The target is a lysozyme from Pseudomonadota.

Target sequence: MSESIRIATPLTKLSEGLRLRSYVCPAGKLTIGYGHTGYDVTPGLTITQERADALLEADLAKALAGVRKYVHVPLTAQQEAALVDFVFNLGAERLRTSTLLRLLNSGNYASVSTQLPRWVYGEVNGKAKRLPGLIVRRRANVAMWETRS

Starting binder sequence: DIERMLEAFSELFSVLDPDQALFIVSSYLDQASDRAEVRTAFRAILRELGESDDPEKRRVYREFAAYYDRYFADDR

All structures and binding effects described here are computed predictions, and none has been measured.

## Step 1: Arg4→Asp, Gln20→Ala

The binder's Arg4 rests on target Leu18 and hydrogen-bonds to target Gln49, while its Gln20 lies against target Ala143 and Thr147. The variant is predicted to bind more strongly than the starting design and becomes the parent sequence. Asp4 only grazes Leu18, and Ala20 only grazes Ala143 and Thr147. The long polar side chains seem dispensable, but the contacts do not explain the gain.

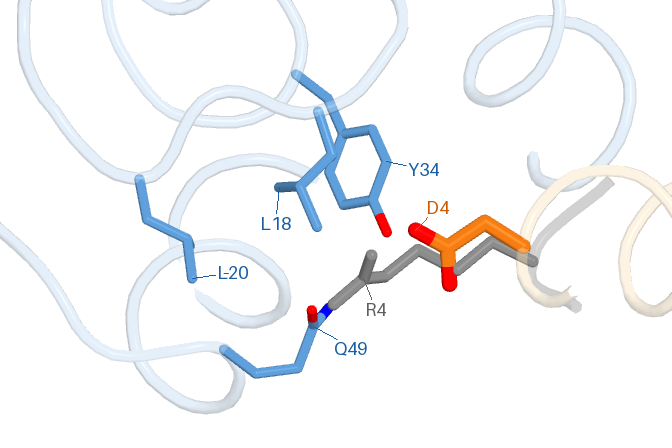
Arg4→Asp near target Leu18 and Gln49, with the old side chain gray, the new one orange and target residues blue. Here and below, any dashes link polar atoms that lie close in one sampled model; some don't hold up in repeat predictions, and the text doesn't count them.

## Step 2: Ser14→Asp, Asp17→Glu, Ile24→Val, Gly50→Arg

The binder's loop residue Asp17 hydrogen-bonds through its backbone to target Thr147, and Ile24, in helix 2, covers target Ala140 and Ala143. Ser14 and Gly50 have no lasting contact. The replacements leave the predicted hold looser than that of the parent sequence. Glu17 merely brushes Thr147 and the shorter Val24 loses Ala143, either of which could account for the decline.

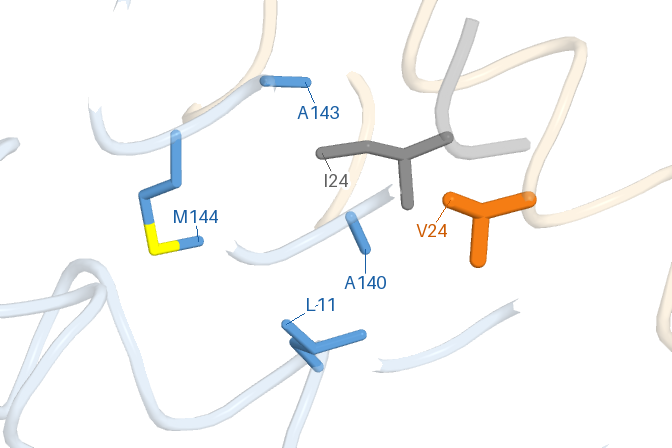
Ile24→Val beside target Ala140 and Ala143.

## Step 3: Ser10→Leu, Tyr28→Phe

Binder Ser10 has no steady partner. Tyr28, in helix 2, sits against target Leu11, Leu14 and Val136 and hydrogen-bonds to target Ser15. With these replacements, binding is expected to improve, and both are carried forward. Phe28 keeps the same neighbours without the hydrogen bond, and binder Met5 now meets target Leu14. This greasy patch may prefer a ring with no hydroxyl to bury, although Leu10, still off the interface, could help by favouring the helix.

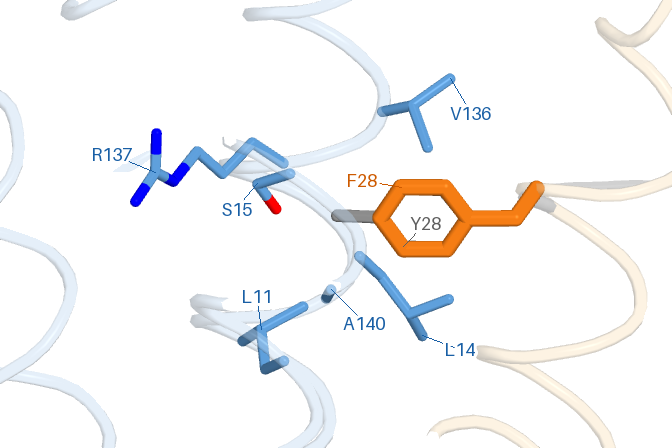
Tyr28→Phe among target Leu11, Leu14, Ser15 and Val136.

## Step 4: Leu12→Lys, Arg59→Lys

Binder Leu12, in helix 1, leans on target Pro10, and Arg59, in helix 4, lies near the similarly charged target Arg148. Predicted affinity falls sharply from that of the parent sequence. No reliable complex emerges. Position 59 keeps its charge, so the likelier cause is a charged lysine entering a nonpolar contact.

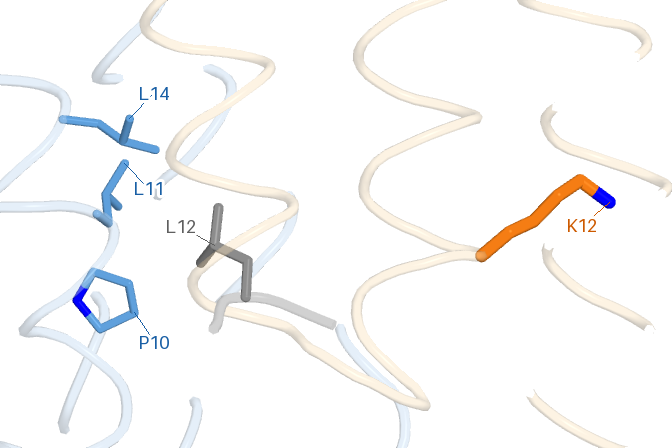
Leu12→Lys, overlaid on the parent's pose, near target Pro10, Leu11 and Leu14.

## Step 5: Leu12→Gln, Leu16→Phe

Binder Leu12 touches target Pro10, and Leu16, in the loop, touches target Met144. The variant is expected to fall far short of the parent sequence in binding. Its placement is uncertain. Glutamine may be too polar for the first site, or phenylalanine too bulky for the second.

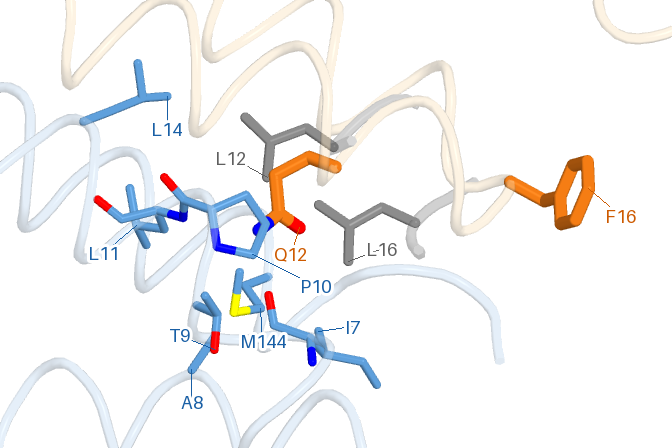
Leu12→Gln and Leu16→Phe, overlaid on the parent's pose, near target Pro10 and Met144.

## Step 6: Leu16→Asn, Ile24→Leu

The binder's Leu16 contacts target Met144, and its Ile24 contacts target Ala140 and Ala143. The modelled interaction is severely undermined, with no convincing binding mode. Asparagine puts an amide against a nonpolar methionine, and leucine's different branching may fit the alanines poorly.

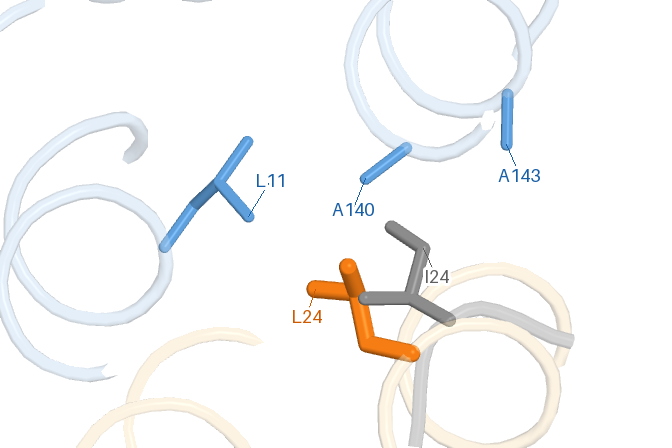
Ile24→Leu, overlaid on the parent's pose, beside target Ala140 and Ala143.

## Step 7: Phe9→His, Leu12→Lys, Asp17→Leu, Phe23→Arg

Binder Phe9 meets target Leu14, Leu12 meets target Pro10, and Phe23 meets target Arg139 and Ala143. Asp17 now has a hydrogen bond to target Thr147 and a salt bridge to target Arg148. Predicted binding is much weaker than for the parent sequence, and no dependable arrangement is found. Nonpolar contacts turn polar, the bridging charge disappears and Arg23 would face another arginine, so no single cause stands out.

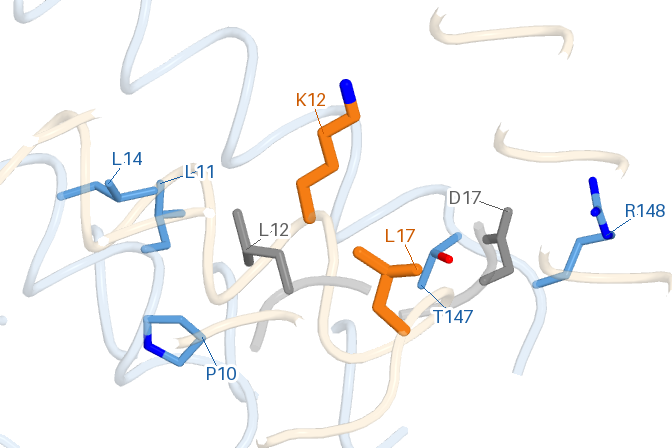
Leu12→Lys and Asp17→Leu, overlaid on the parent's pose, near target Pro10, Thr147 and Arg148.

## Step 8: Glu11→Arg, Ser27→Ala

Binder Glu11 lies along target Pro10, and Ser27 skims target Val136. The replacements leave the computed hold about as it was, and the parent sequence stays. Arg11 and Ala27 keep these contacts, and binder Asp4 gains a hydrogen bond to target Tyr34. Position 11 probably uses the carbon stem of its side chain, which would explain why reversing the charge matters little.

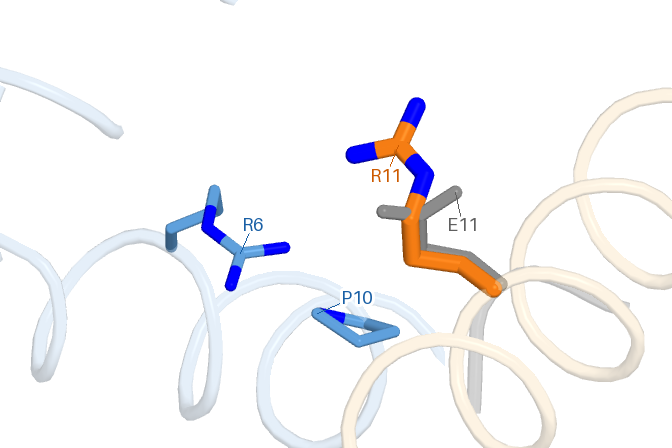
Glu11→Arg near target Arg6 and Pro10.

## Step 9: Leu12→Val, Phe28→Tyr

Binder Leu12 rests on target Pro10, and Phe28 on target Leu11, Leu14, Ser15 and Val136. With these replacements, binding is predicted to weaken greatly. The complex is poorly defined. Earlier designs accommodate Tyr28, so suspicion falls on Val12, which is shorter than leucine and less suited to a helix.

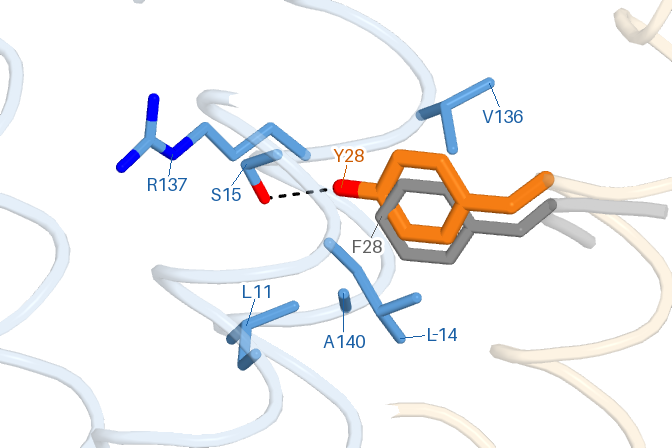
Phe28→Tyr among target Leu11, Leu14, Ser15 and Val136.

## Step 10: Leu16→Ala, Ala20→Gln, Ile24→Val, Phe28→Tyr

Binder Leu16 touches target Met144, Ala20 grazes target Ala143 and Thr147, Ile24 covers target Ala140 and Ala143, and Phe28 occupies the target's leucine patch. Computed affinity drops far below that of the parent sequence, with no trustworthy placement. Gln20, Val24 and Tyr28 each appear in earlier modelled complexes, which points to lost packing at position 16 or to small costs accumulating.

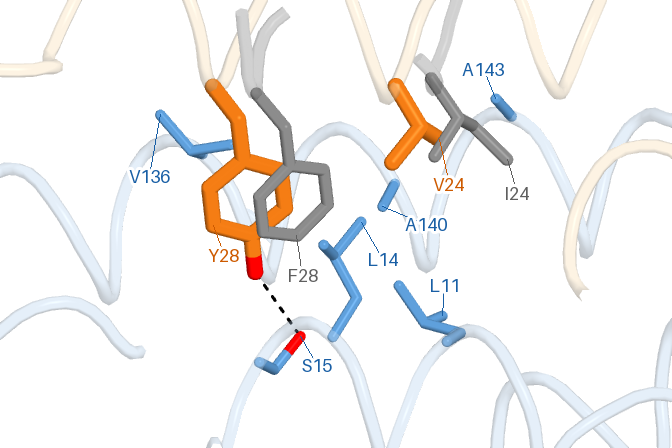
Phe28→Tyr and Ile24→Val near target Leu11, Leu14, Val136 and Ala140.

## Step 11: Asp17→Met, Phe28→Gly

Binder Asp17 bonds to target Thr147 and Arg148, while Phe28 lies on target Leu11, Leu14, Ser15 and Val136. The variant is expected to bind far less well than the parent sequence. It settles into no clear position. Methionine cannot form the salt bridge, and glycine probably both empties the nonpolar patch and loosens helix 2.

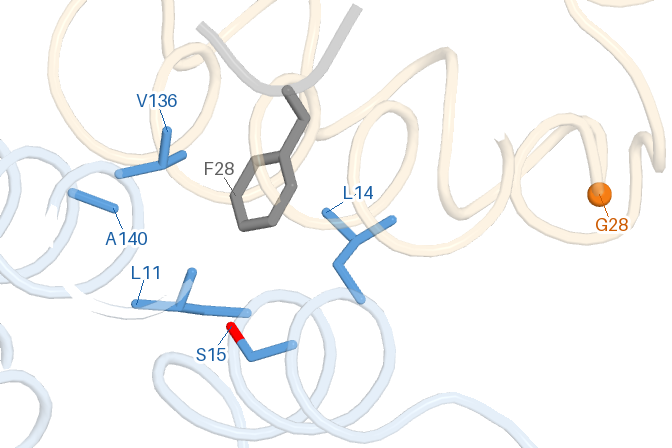
Phe28→Gly, overlaid on the parent's pose, near target Leu11, Leu14 and Val136.

## Step 12: Glu11→Leu, Asp17→Glu, Ala20→Met, Ile24→Val

On the target, binder Glu11 touches Pro10, Asp17 bonds to Thr147 and Arg148, Ala20 brushes Ala143 and Thr147, and Ile24 covers Ala140 and Ala143. The predicted interaction is badly undermined, and its geometry is unresolved. Glu17 and Val24 recur from step 2, and Met20 may add crowding near Thr147.

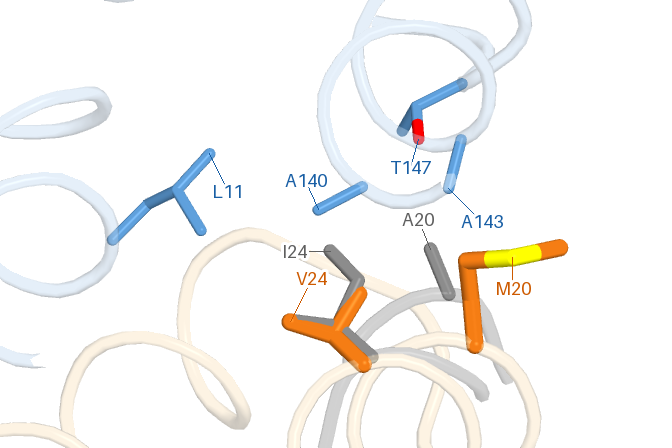
Ile24→Val and Ala20→Met beside target Ala140, Ala143 and Thr147.

## Step 13: Ile24→Val, Arg59→Leu

Binder Ile24 spans target Ala140 and Ala143, and Arg59 sits near target Arg148. The variant will presumably bind much more weakly than the parent sequence. Val24 again reaches only Ala140, Leu59 has no lasting contact, and binder Leu12 picks up target Leu14. Any relief of charge repulsion seems outweighed, perhaps by thinner packing at position 24 or by a role for Arg59 in the binder's fold.

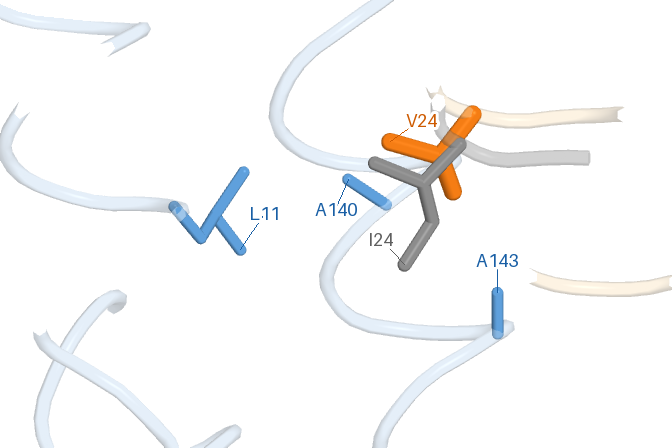
Ile24→Val near target Leu11, Ala140 and Ala143.

## Step 14: Leu12→Ala, Phe28→His

Binder Leu12 contacts target Pro10, and Phe28 contacts target Leu11, Leu14, Ser15 and Val136. These replacements leave the predicted hold far looser than that of the parent sequence. No credible complex results. Alanine offers little surface and histidine is a smaller, polar ring, so both probably erode nonpolar packing.

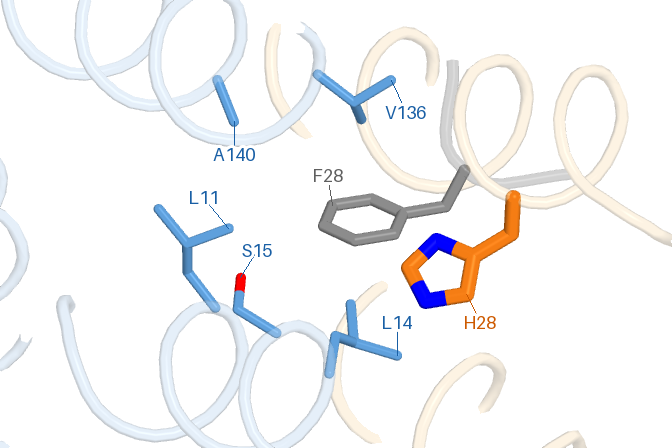
Phe28→His, overlaid on the parent's pose, near target Leu11, Leu14 and Val136.

## Step 15: Ala20→Leu, Phe28→Leu

Binder Ala20 skims target Ala143 and Thr147, while Phe28 fills the patch around target Leu14 and Val136. With both leucines in place, binding is expected to weaken markedly, and the docking is uncertain. Both sites stay nonpolar, so shape is the likely issue: Leu28 lacks the broad ring, and Leu20 may be awkward where alanine fits.

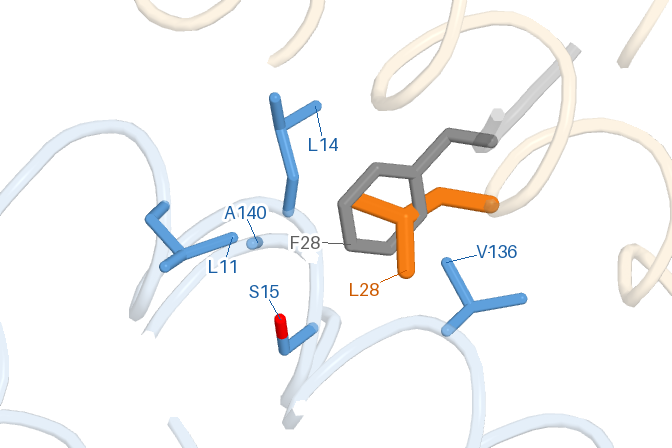
Phe28→Leu among target Leu11, Leu14, Ser15 and Val136.

## Step 16: Ala8→Val, Arg59→Tyr

Binder Ala8, in helix 1, sits against target Pro10 and Leu14, and Arg59 is close to target Arg148. Predicted affinity decreases steeply relative to the parent sequence. Val8 additionally reaches target Lys13, binder Leu12 gains target Leu11, and Tyr59 has no steady partner. These contacts do not explain the loss. Valine's early branch may strain the helix, or Arg59 may again be missed.

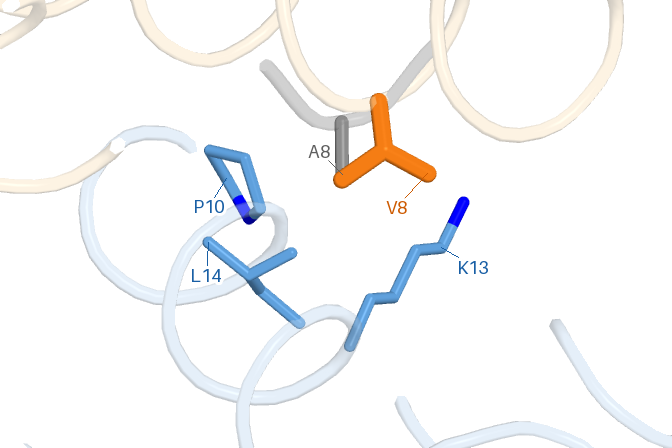
Ala8→Val beside target Pro10, Lys13 and Leu14.

## Step 17: Phe9→Val, Leu16→Phe

The binder's Phe9 lies on target Leu14, and its Leu16 on target Met144. The variant is expected to fall well short of the parent sequence, with no reliable binding mode. Valine may leave a gap over Leu14, while Phe16, as in step 5, may crowd the loop's contact.

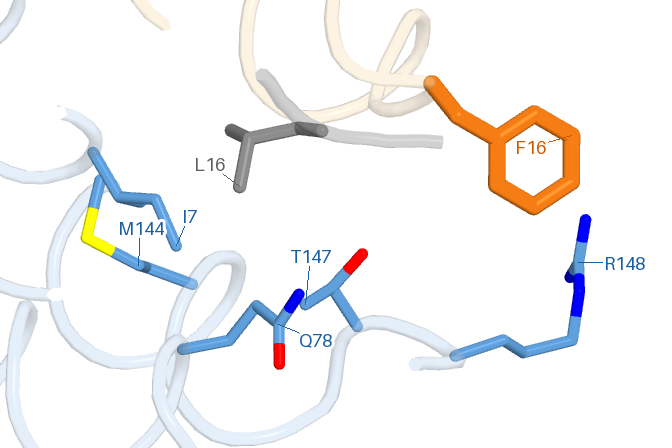
Leu16→Phe, overlaid on the parent's pose, near target Ile7, Met144 and Thr147.

## Step 18: Ala8→Gln, Asp17→Pro, Ser27→Asp, Ala41→Met

Binder Ala8 touches target Pro10 and Leu14, Asp17 bonds to target Thr147 and Arg148, and Ser27 grazes target Val136. Ala41, in helix 3, has no steady contact. The modelled interaction is reinforced, and this variant becomes the parent sequence.

Gln8 extends to target Lys13, and Asp27 rests on Val136 while forming a salt bridge with target Arg139. Pro17 gives up the polar bonds but lies against Thr147 and may stiffen the loop. Met41 stays off the interface. The new charge pair is a plausible contributor, though no replacement is tested alone.

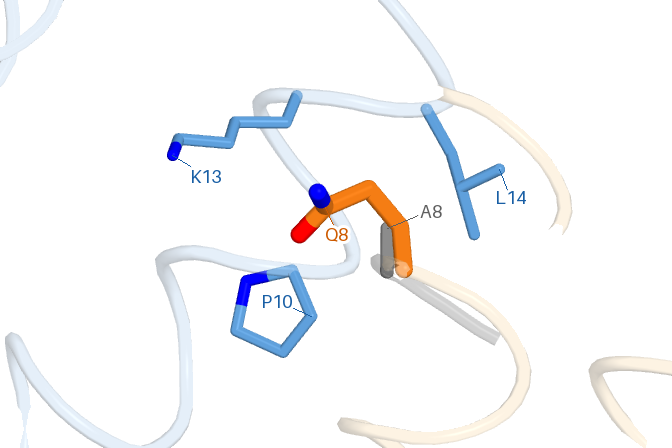
Ala8→Gln beside target Pro10, Lys13 and Leu14.

## Step 19: Leu12→Val, Phe28→Ile

Binder Leu12 rests on target Pro10, and Phe28 on target Leu11, Leu14 and Val136. The variant is predicted to bind far more weakly than the parent sequence, and cannot be placed with confidence. Both new side chains are smaller and branch near the backbone, so they probably fill these sites poorly.

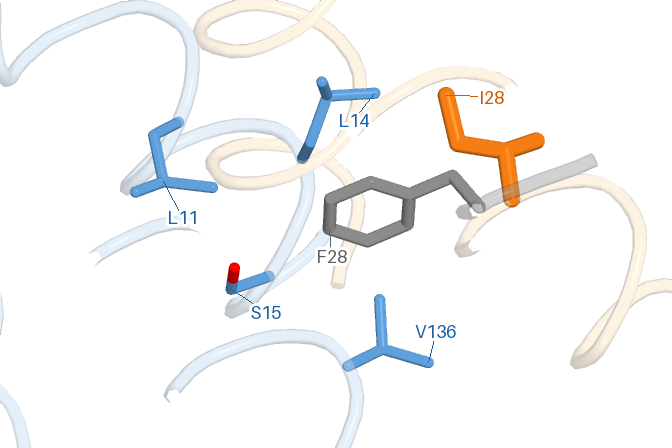
Phe28→Ile, overlaid on the parent's pose, near target Leu11, Leu14 and Val136.

## What the predictions favour

The best design comes from step 18 and combines Arg4→Asp, Ala8→Gln, Ser10→Leu, Asp17→Pro, Gln20→Ala, Ser27→Asp, Tyr28→Phe and Ala41→Met. It is predicted to bind far better than the starting design, through a confidently modelled interface.

Final binder sequence: DIEDMLEQFLELFSVLPPDAALFIVSDFLDQASDRAEVRTMFRAILRELGESDDPEKRRVYREFAAYYDRYFADDR

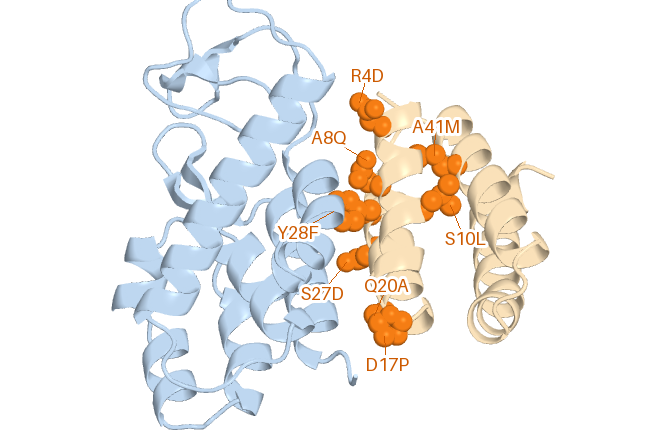
The final complex, with the target pale blue, the binder pale orange and side chains that differ from the start as orange spheres.

The predictions favour a closely fitted nonpolar face built from the binder's first two helices and the loop between them. Binder Phe9 covers target Leu14, Leu12 meets target Pro10, and Leu16 meets target Ile7 and Met144. Phe23 and Ile24 cover the target stretch from Arg139 to Ala143, and Phe28 sets its ring against target Leu11, Leu14 and Val136. Around this core, the best design has glutamine at binder position 8, proline at 17, a small side chain at 20 and an acid at 27 facing target Arg139. Position 11 accepts a long side chain of either charge.

Since replacements always come in groups, individual preferences remain inferences. The predictions argue against polar or shorter residues at binder positions 9 and 12, departures from leucine at 16 or isoleucine at 24, and anything smaller than phenylalanine at 28. They also advise caution in replacing binder Arg59, despite its like-charged neighbour on the target.